# Side-chain swaps in a minibinder for a Sinorhizobium dehydrogenase

Our target is a 3-hydroxyacyl-CoA dehydrogenase NAD binding domain-containing protein from Sinorhizobium.

Target sequence: MTDFGVVGAGHMGSGIACAFALAGFDVTLMDIDVDALAHAVDRVAVQIDEMIARGDAEPADKTAAIARVATTANLTDLGANDLIVETATEIEAVKHRIFAELTPHLKPQTILTSKTSSFSVTRMVSLGR

Starting binder: MFKLPMTSEQMIKMARYFLEQRDSGLSAIELFYDWLEENADDFEMSAESRRIFRAYLERKFAQ

Every structure and every change in binding you will meet here is a computer prediction, not a measurement.

## R22E, A28R and I29F

We begin with three swaps. The binder's Arg22 touches the target's Ala23, its Ala28 meets target Phe4 and Phe25, and its Ile29 lies against target Asp82, Gln109 and Ile111.

The predicted consequence is greatly weakened binding. The mutant finds no reliable placement, perhaps because a long, charged arginine suits those phenylalanine rings poorly.

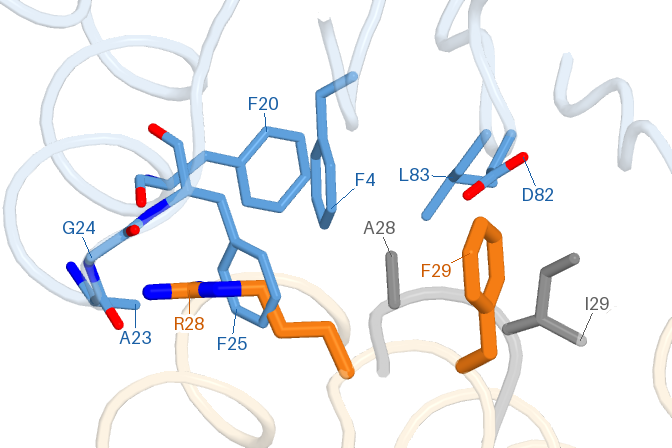
A28R and I29F near target Phe4, Phe25 and Asp82, with old side chains gray, new ones orange and target residues blue. Here and below, any dashes link polar atoms that lie close in one sampled model; the text counts only contacts that most of the models share.

## M1P and F2L

At the binder's tip, Met1 touches target Thr103, Leu106 and Leu112. Its neighbor Phe2 rests on target Ile111 and makes a backbone hydrogen bond with Leu112.

Next to the running best, still our starting design, this mutant is predicted to bind about equally well. Pro1 meets target Leu106 and Thr110, while Leu2 keeps the backbone bond and adds one to Thr110. Backbone pairing may compensate for lost side-chain packing. We carry neither swap forward.

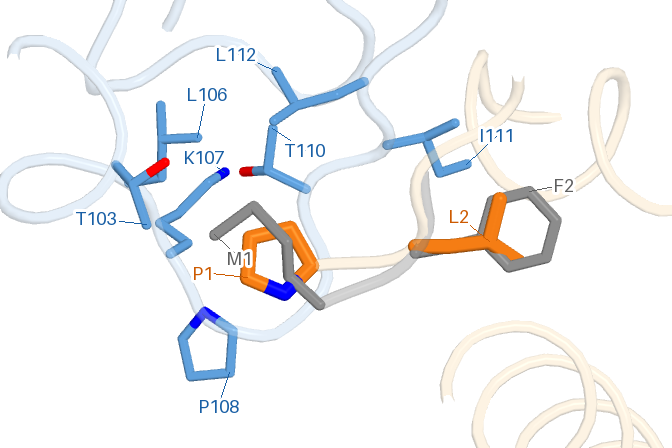
M1P and F2L beside target Leu106, Thr110, Ile111 and Leu112.

## F2L, M6K and L19V

F2L now comes with two other swaps. Binder Met6 covers target Thr113 and bonds through its backbone to Ser114 and Thr116, while binder Leu19 touches target Leu22 and Ala23.

The modeled complex suggests much looser binding than the running best, with no dependable pose. Since F2L was tolerated alongside M1P, suspicion falls on the charged lysine or the shorter valine.

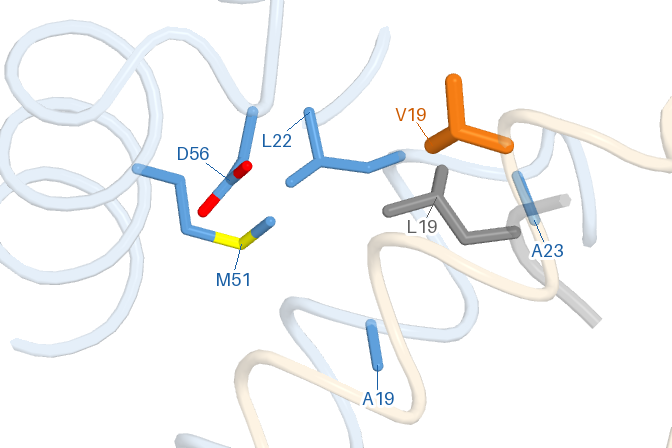
L19V near target Ala19, Leu22 and Ala23.

## S8E, F18E and F32M

Binder Ser8 touches target Met12. The binder's Phe18 sits among target Phe4, Phe20, Phe25 and Leu83, and its Phe32 meets target Leu83, Ile111 and Thr113.

These swaps seem to diminish predicted affinity sharply, and no clear complex emerges. Burying glutamate among greasy side chains is probably costly, though we cannot separate the three effects.

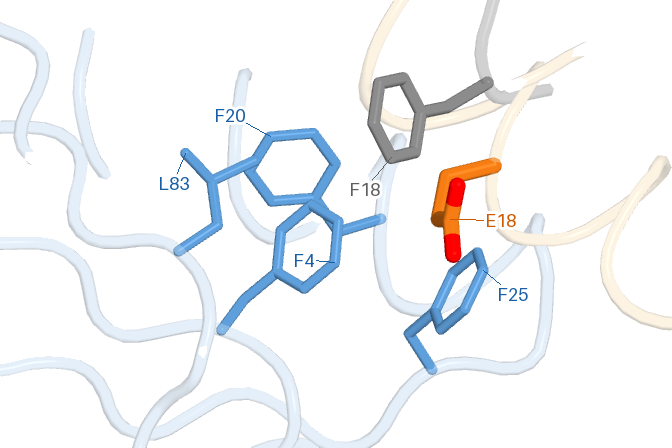
F18E among target Phe4, Phe20, Phe25 and Leu83.

## L4Y and R22D

Binder Leu4 belongs to a strand whose backbone hydrogen-bonds to target Leu112 and Ser114. Binder Arg22, you recall, touches target Ala23.

The expected consequence is far weaker binding, without a settled pose. Tyrosine could make the same backbone bonds, so its bulk, or the charge reversal at 22, may be responsible.

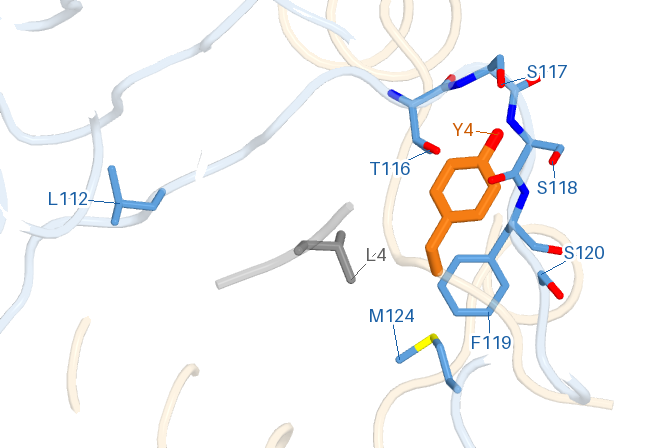
L4Y near target Leu112, Thr116 and Phe119.

## F43D and E44Q

Phe43 and Glu44 lie in a binder loop, and neither keeps steady contact with the target.

Next to the running best, the mutant is predicted to bind far worse. The new residues also stay clear of the target, while binder Phe2 loses target Ile111. The contacts hardly explain so large a drop; possibly Phe43 supports the binder's own fold.

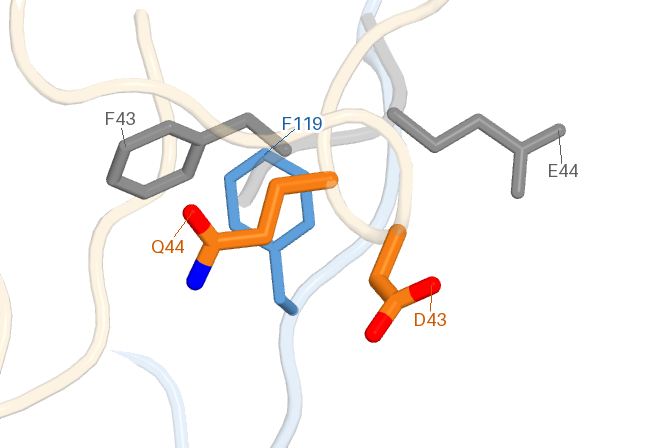
F43D and E44Q, shown with target Phe119.

## M1Q, F2H and R22Y

Back at the tip, the binder's Met1 and Phe2 cover target Thr103, Leu106, Ile111 and Leu112. Its Arg22 sits by target Ala23.

Modeling suggests that these swaps greatly loosen binding, leaving the placement uncertain. Nonpolar replacements were tolerated at the tip, so polarity may hurt there, but R22Y could equally be the cause.

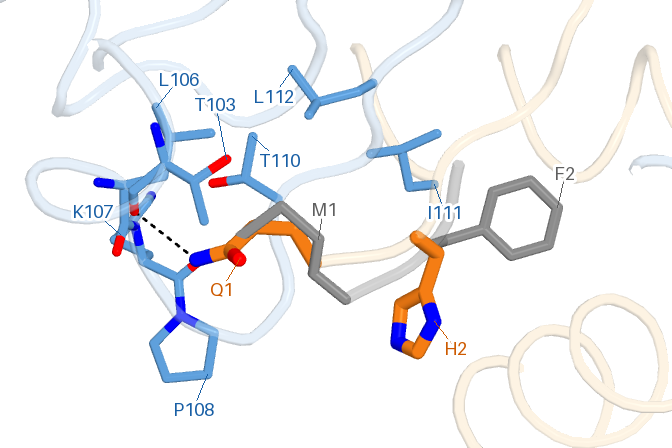
M1Q and F2H beside target Thr103, Leu106, Ile111 and Leu112.

## F18I, I29V and Y33T

Here three binder side chains shrink. Phe18 occupies the target's phenylalanine cluster and reaches Leu83, Ile29 meets target Asp82, Gln109 and Ile111, and Tyr33 also leans on Ile111.

The trio seems to cut computed affinity steeply. Ile18 keeps the target's rings but loses Leu83, Val29 retains only target Asp82, and Thr33 has no lasting contact. The binder's tip gains backbone bonds to target Pro108 and Thr110, but these apparently cannot offset the thinner packing around Ile111.

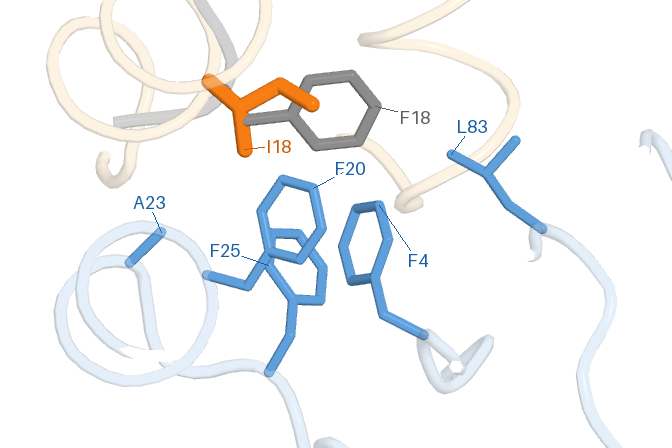
F18I among target Phe4, Phe20, Phe25 and Leu83.

## M6F and I29V

I29V returns, again trimming the side chain beside target Asp82, Gln109 and Ile111. M6F changes the strand residue that covers target Thr113 and bonds to Ser114 and Thr116.

The predicted consequence is much weaker binding. The pose shifts: binder Phe6 loses the backbone bond to target Thr116, and binder Val29 loses target Gln109. A rigid ring may disturb the strand pairing, although I29V has now appeared in two large losses.

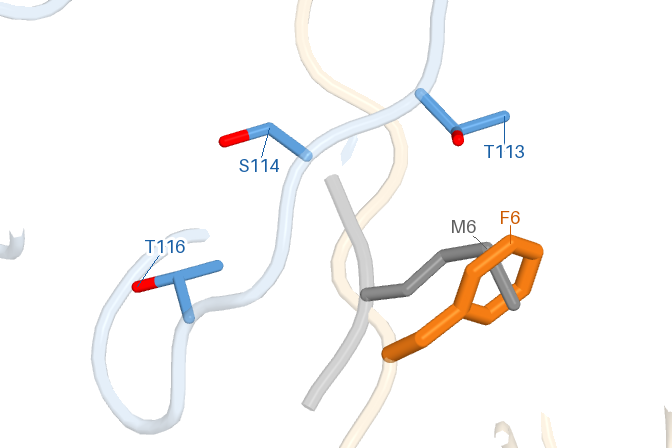
M6F beside target Thr113, Ser114 and Thr116.

## L4D, M11Y and A28Y

Binder Met11 nestles among target Met12, Ile16, Val85, Thr113, Ser114 and Lys115. Binder Leu4 pairs with the target's strand, and binder Ala28 faces target Phe4 and Phe25.

Against the running best, this mutant is expected to bind far worse, and it has no trustworthy pose. Aspartate generally favors strands poorly, and either tyrosine might crowd its site or bury an unpaired hydroxyl.

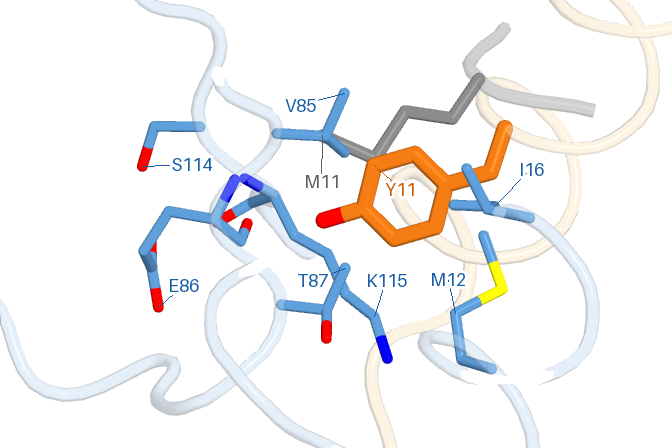
M11Y near target Met12, Ile16, Val85 and Lys115.

## L19K and I29E

Two hydrophobic binder residues become charged: Leu19, against target Leu22 and Ala23, and Ile29, against target Asp82, Gln109 and Ile111.

The modeled complex suggests looser binding. Binder Lys19 gains a hydrogen bond to the backbone of target Asp56 but gives up Leu22. Binder Glu29 keeps only target Ile111, perhaps repelled by Asp82. The new bond apparently does not repay the lost packing.

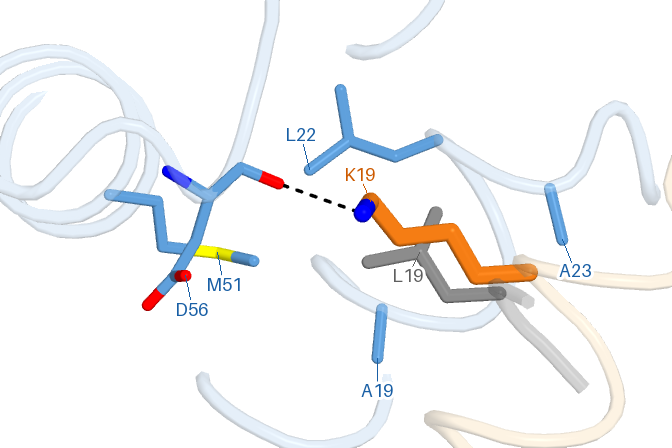
L19K near target Leu22, Ala23 and Asp56.

## M11F, A28V and F61R

We revisit binder Met11, in the pocket by target Ile16 and Val85, and binder Ala28, by target Phe4 and Phe25. Binder Phe61, in the third helix, has no regular target contact.

These swaps seem to enhance predicted affinity, and the mutant becomes the running best. Binder Phe11 keeps the pocket contacts except target Met12. Binder Val28 extends its reach to target Asp3, Asp82 and Leu83, and binder Met14 now meets target Phe20. Arg61 stays off the interface. Fuller nonpolar packing is a plausible reason, but no swap earns the credit alone.

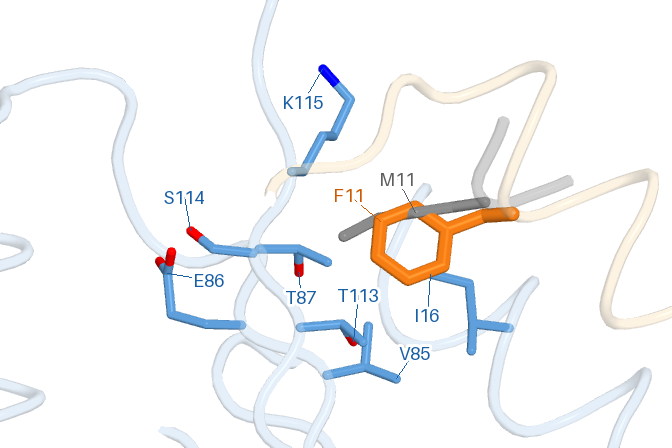
M11F among target Ile16, Val85, Thr113 and Lys115.

## L4S, F18V and E44L

In this new background, binder Leu4 still bonds to target Leu112 and Ser114, and binder Phe18 touches target Phe4, Phe20 and Phe25. Binder Glu44 remains away from the target.

The computed consequence is severely weakened binding, with no convincing pose. Serine may support the strand less well, or valine, branched close to its backbone, may strain the first helix.

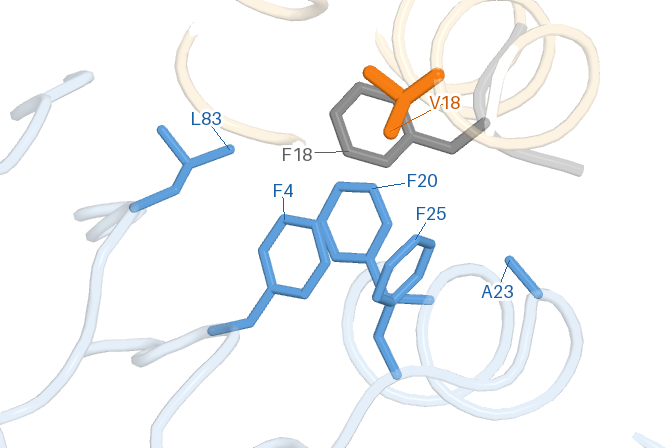
F18V near target Phe4, Phe20 and Phe25.

## F18I, L31F and F32Q

Alongside Phe18 in the target's aromatic cluster, we change binder Leu31, which touches target Phe25, and binder Phe32, which spans target Leu83, Ile111 and Thr113.

Next to the running best, the mutant is predicted to bind much worse and cannot be placed reliably. Polar glutamine is probably a poor substitute for a ring on that largely nonpolar surface, though the other swaps may contribute.

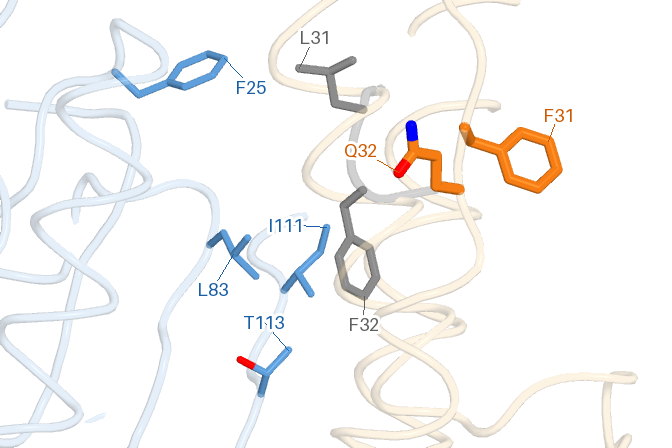
L31F and F32Q beside target Phe25, Leu83, Ile111 and Thr113.

## M14S, A15V and V28H

The binder's Met14 rests on target Phe20, and its Ala15 only grazes target Ala19 and Phe20. Its Val28 fits among target Asp3, Phe4, Phe25, Asp82 and Leu83.

Modeling suggests drastically looser binding, with the pose unresolved. Histidine follows arginine and tyrosine as a large residue at 28 in a losing mutant, so space may be limited there, although none was tested alone.

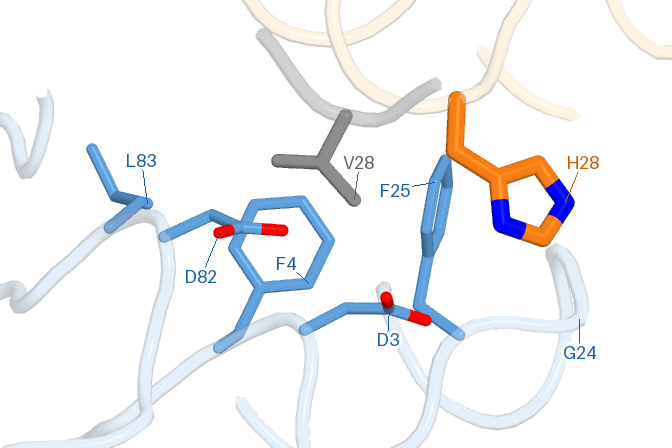
V28H among target Asp3, Phe4, Phe25, Asp82 and Leu83.

## P5E and E44K

Binder Pro5 just brushes target Ser114 and Thr116, while binder Glu44 has no steady partner on the target.

The pair seems to leave predicted affinity about intact. Binder Glu5 settles against target Thr116 but approaches the like-charged Glu92, so gain and penalty may cancel. Lys44 stays out of contact. We keep the running best as it is.

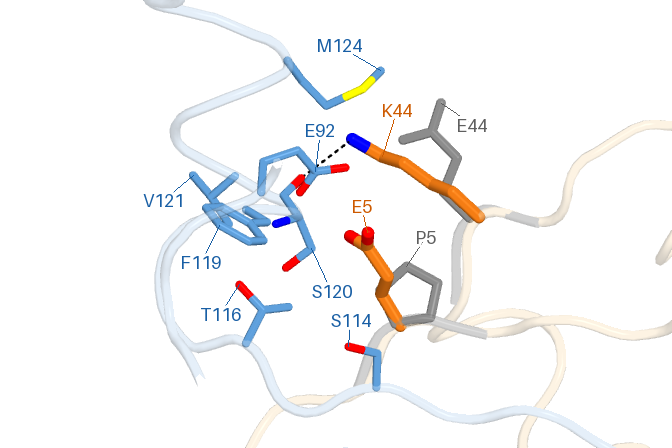
P5E and E44K, shown with target Glu92, Ser114 and Thr116.

## S8D, L31V and F32I

Binder Ser8 lightly touches target Met12 and Lys115. The binder's Leu31 meets target Phe25, and its Phe32 covers target Leu83, Ile111 and Thr113.

The expected consequence is far weaker binding, without a credible pose. Valine and isoleucine remain greasy, so reach and shape may matter here, unless the new aspartate is to blame.

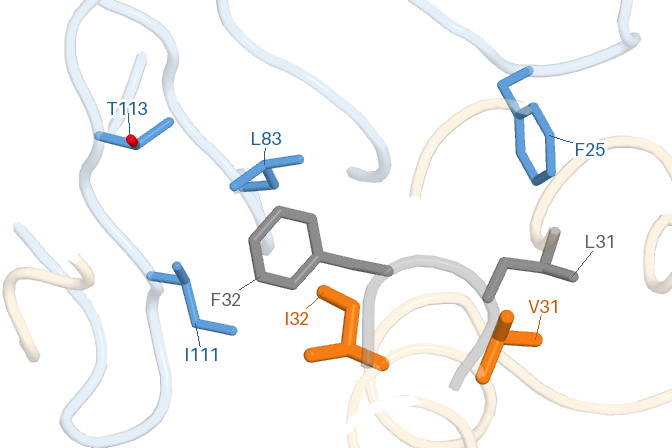
L31V and F32I near target Phe25, Leu83, Ile111 and Thr113.

## K3T and F18A

Binder Lys3 lies on target Phe99 and Leu112. Binder Phe18 sits against target Phe4, Phe20 and Phe25.

Next to the running best, this mutant is predicted to bind better, and we carry both swaps forward. Binder Thr3 keeps only target Leu112, and Ala18 only target Phe20. Binder Val28 now reaches Phe20 too, while binder Leu19 loses target Ala23.

Why would less contact help? Threonine favors strands and alanine favors helices, and removing the ring may let Val28 settle in. We cannot divide the credit, but this background evidently needs no ring at 18.

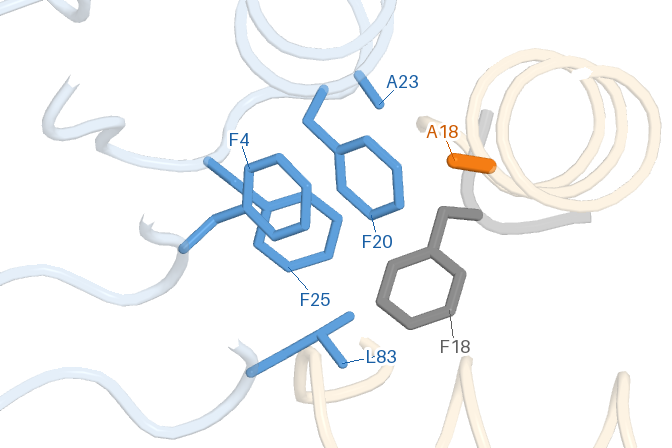
F18A near target Phe4, Phe20 and Phe25.

## F11D and F32D

Two binder rings become aspartates. Phe11 occupies the pocket by target Ile16 and Val85, and Phe32 covers target Leu83, Ile111 and Thr113.

The model suggests that these swaps loosen binding greatly, and no firm pose remains. Short, charged side chains would likely leave both hydrophobic sites unfilled while being costly to remove from water.

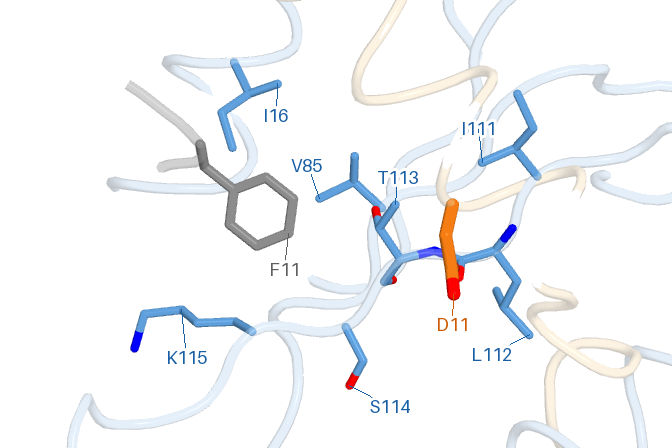
F11D near target Ile16, Val85, Thr113 and Lys115.

## What this target wants from a binder

Our best design overall carries M11F, A28V, F61R, K3T and F18A. It is predicted to bind better than the start, with a confidently modeled interface.

Final binder: MFTLPMTSEQFIKMARYALEQRDSGLSVIELFYDWLEENADDFEMSAESRRIFRAYLERKRAQ

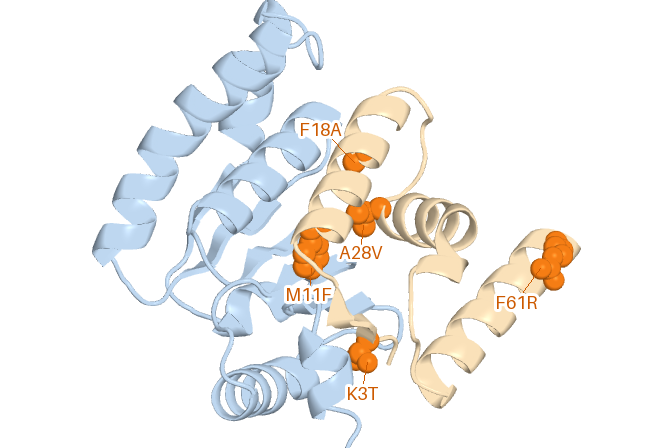
The final complex, with the target pale blue, the binder pale orange and side chains that differ from the start as orange spheres.

The predictions favor a binder that pairs backbone with the target and packs nonpolar side chains alongside. Binder positions 2, 4 and 6 hydrogen-bond to target Leu112, Ser114 and Thr116. The favored stretch has a nonpolar tip, threonine at 3, leucine at 4 and methionine at 6.

In the binder's helices, they favor phenylalanine at 11 against target Ile16 and Val85, and phenylalanine at 32 over target Leu83 and Ile111. Compact alanine at 18 and valine at 28 suit the target's aromatic cluster, flanked by binder Met14 and Leu31. Binder Ile29 and Tyr33 cover target Ile111, and binder Leu19 covers target Leu22.

They disfavor charge on these hydrophobic patches, bulk at 28, and trimming the side chains around target Ile111. Replacing binder Arg22 or Phe43 also looks risky. Because the swaps always come in groups, each of these preferences remains an inference.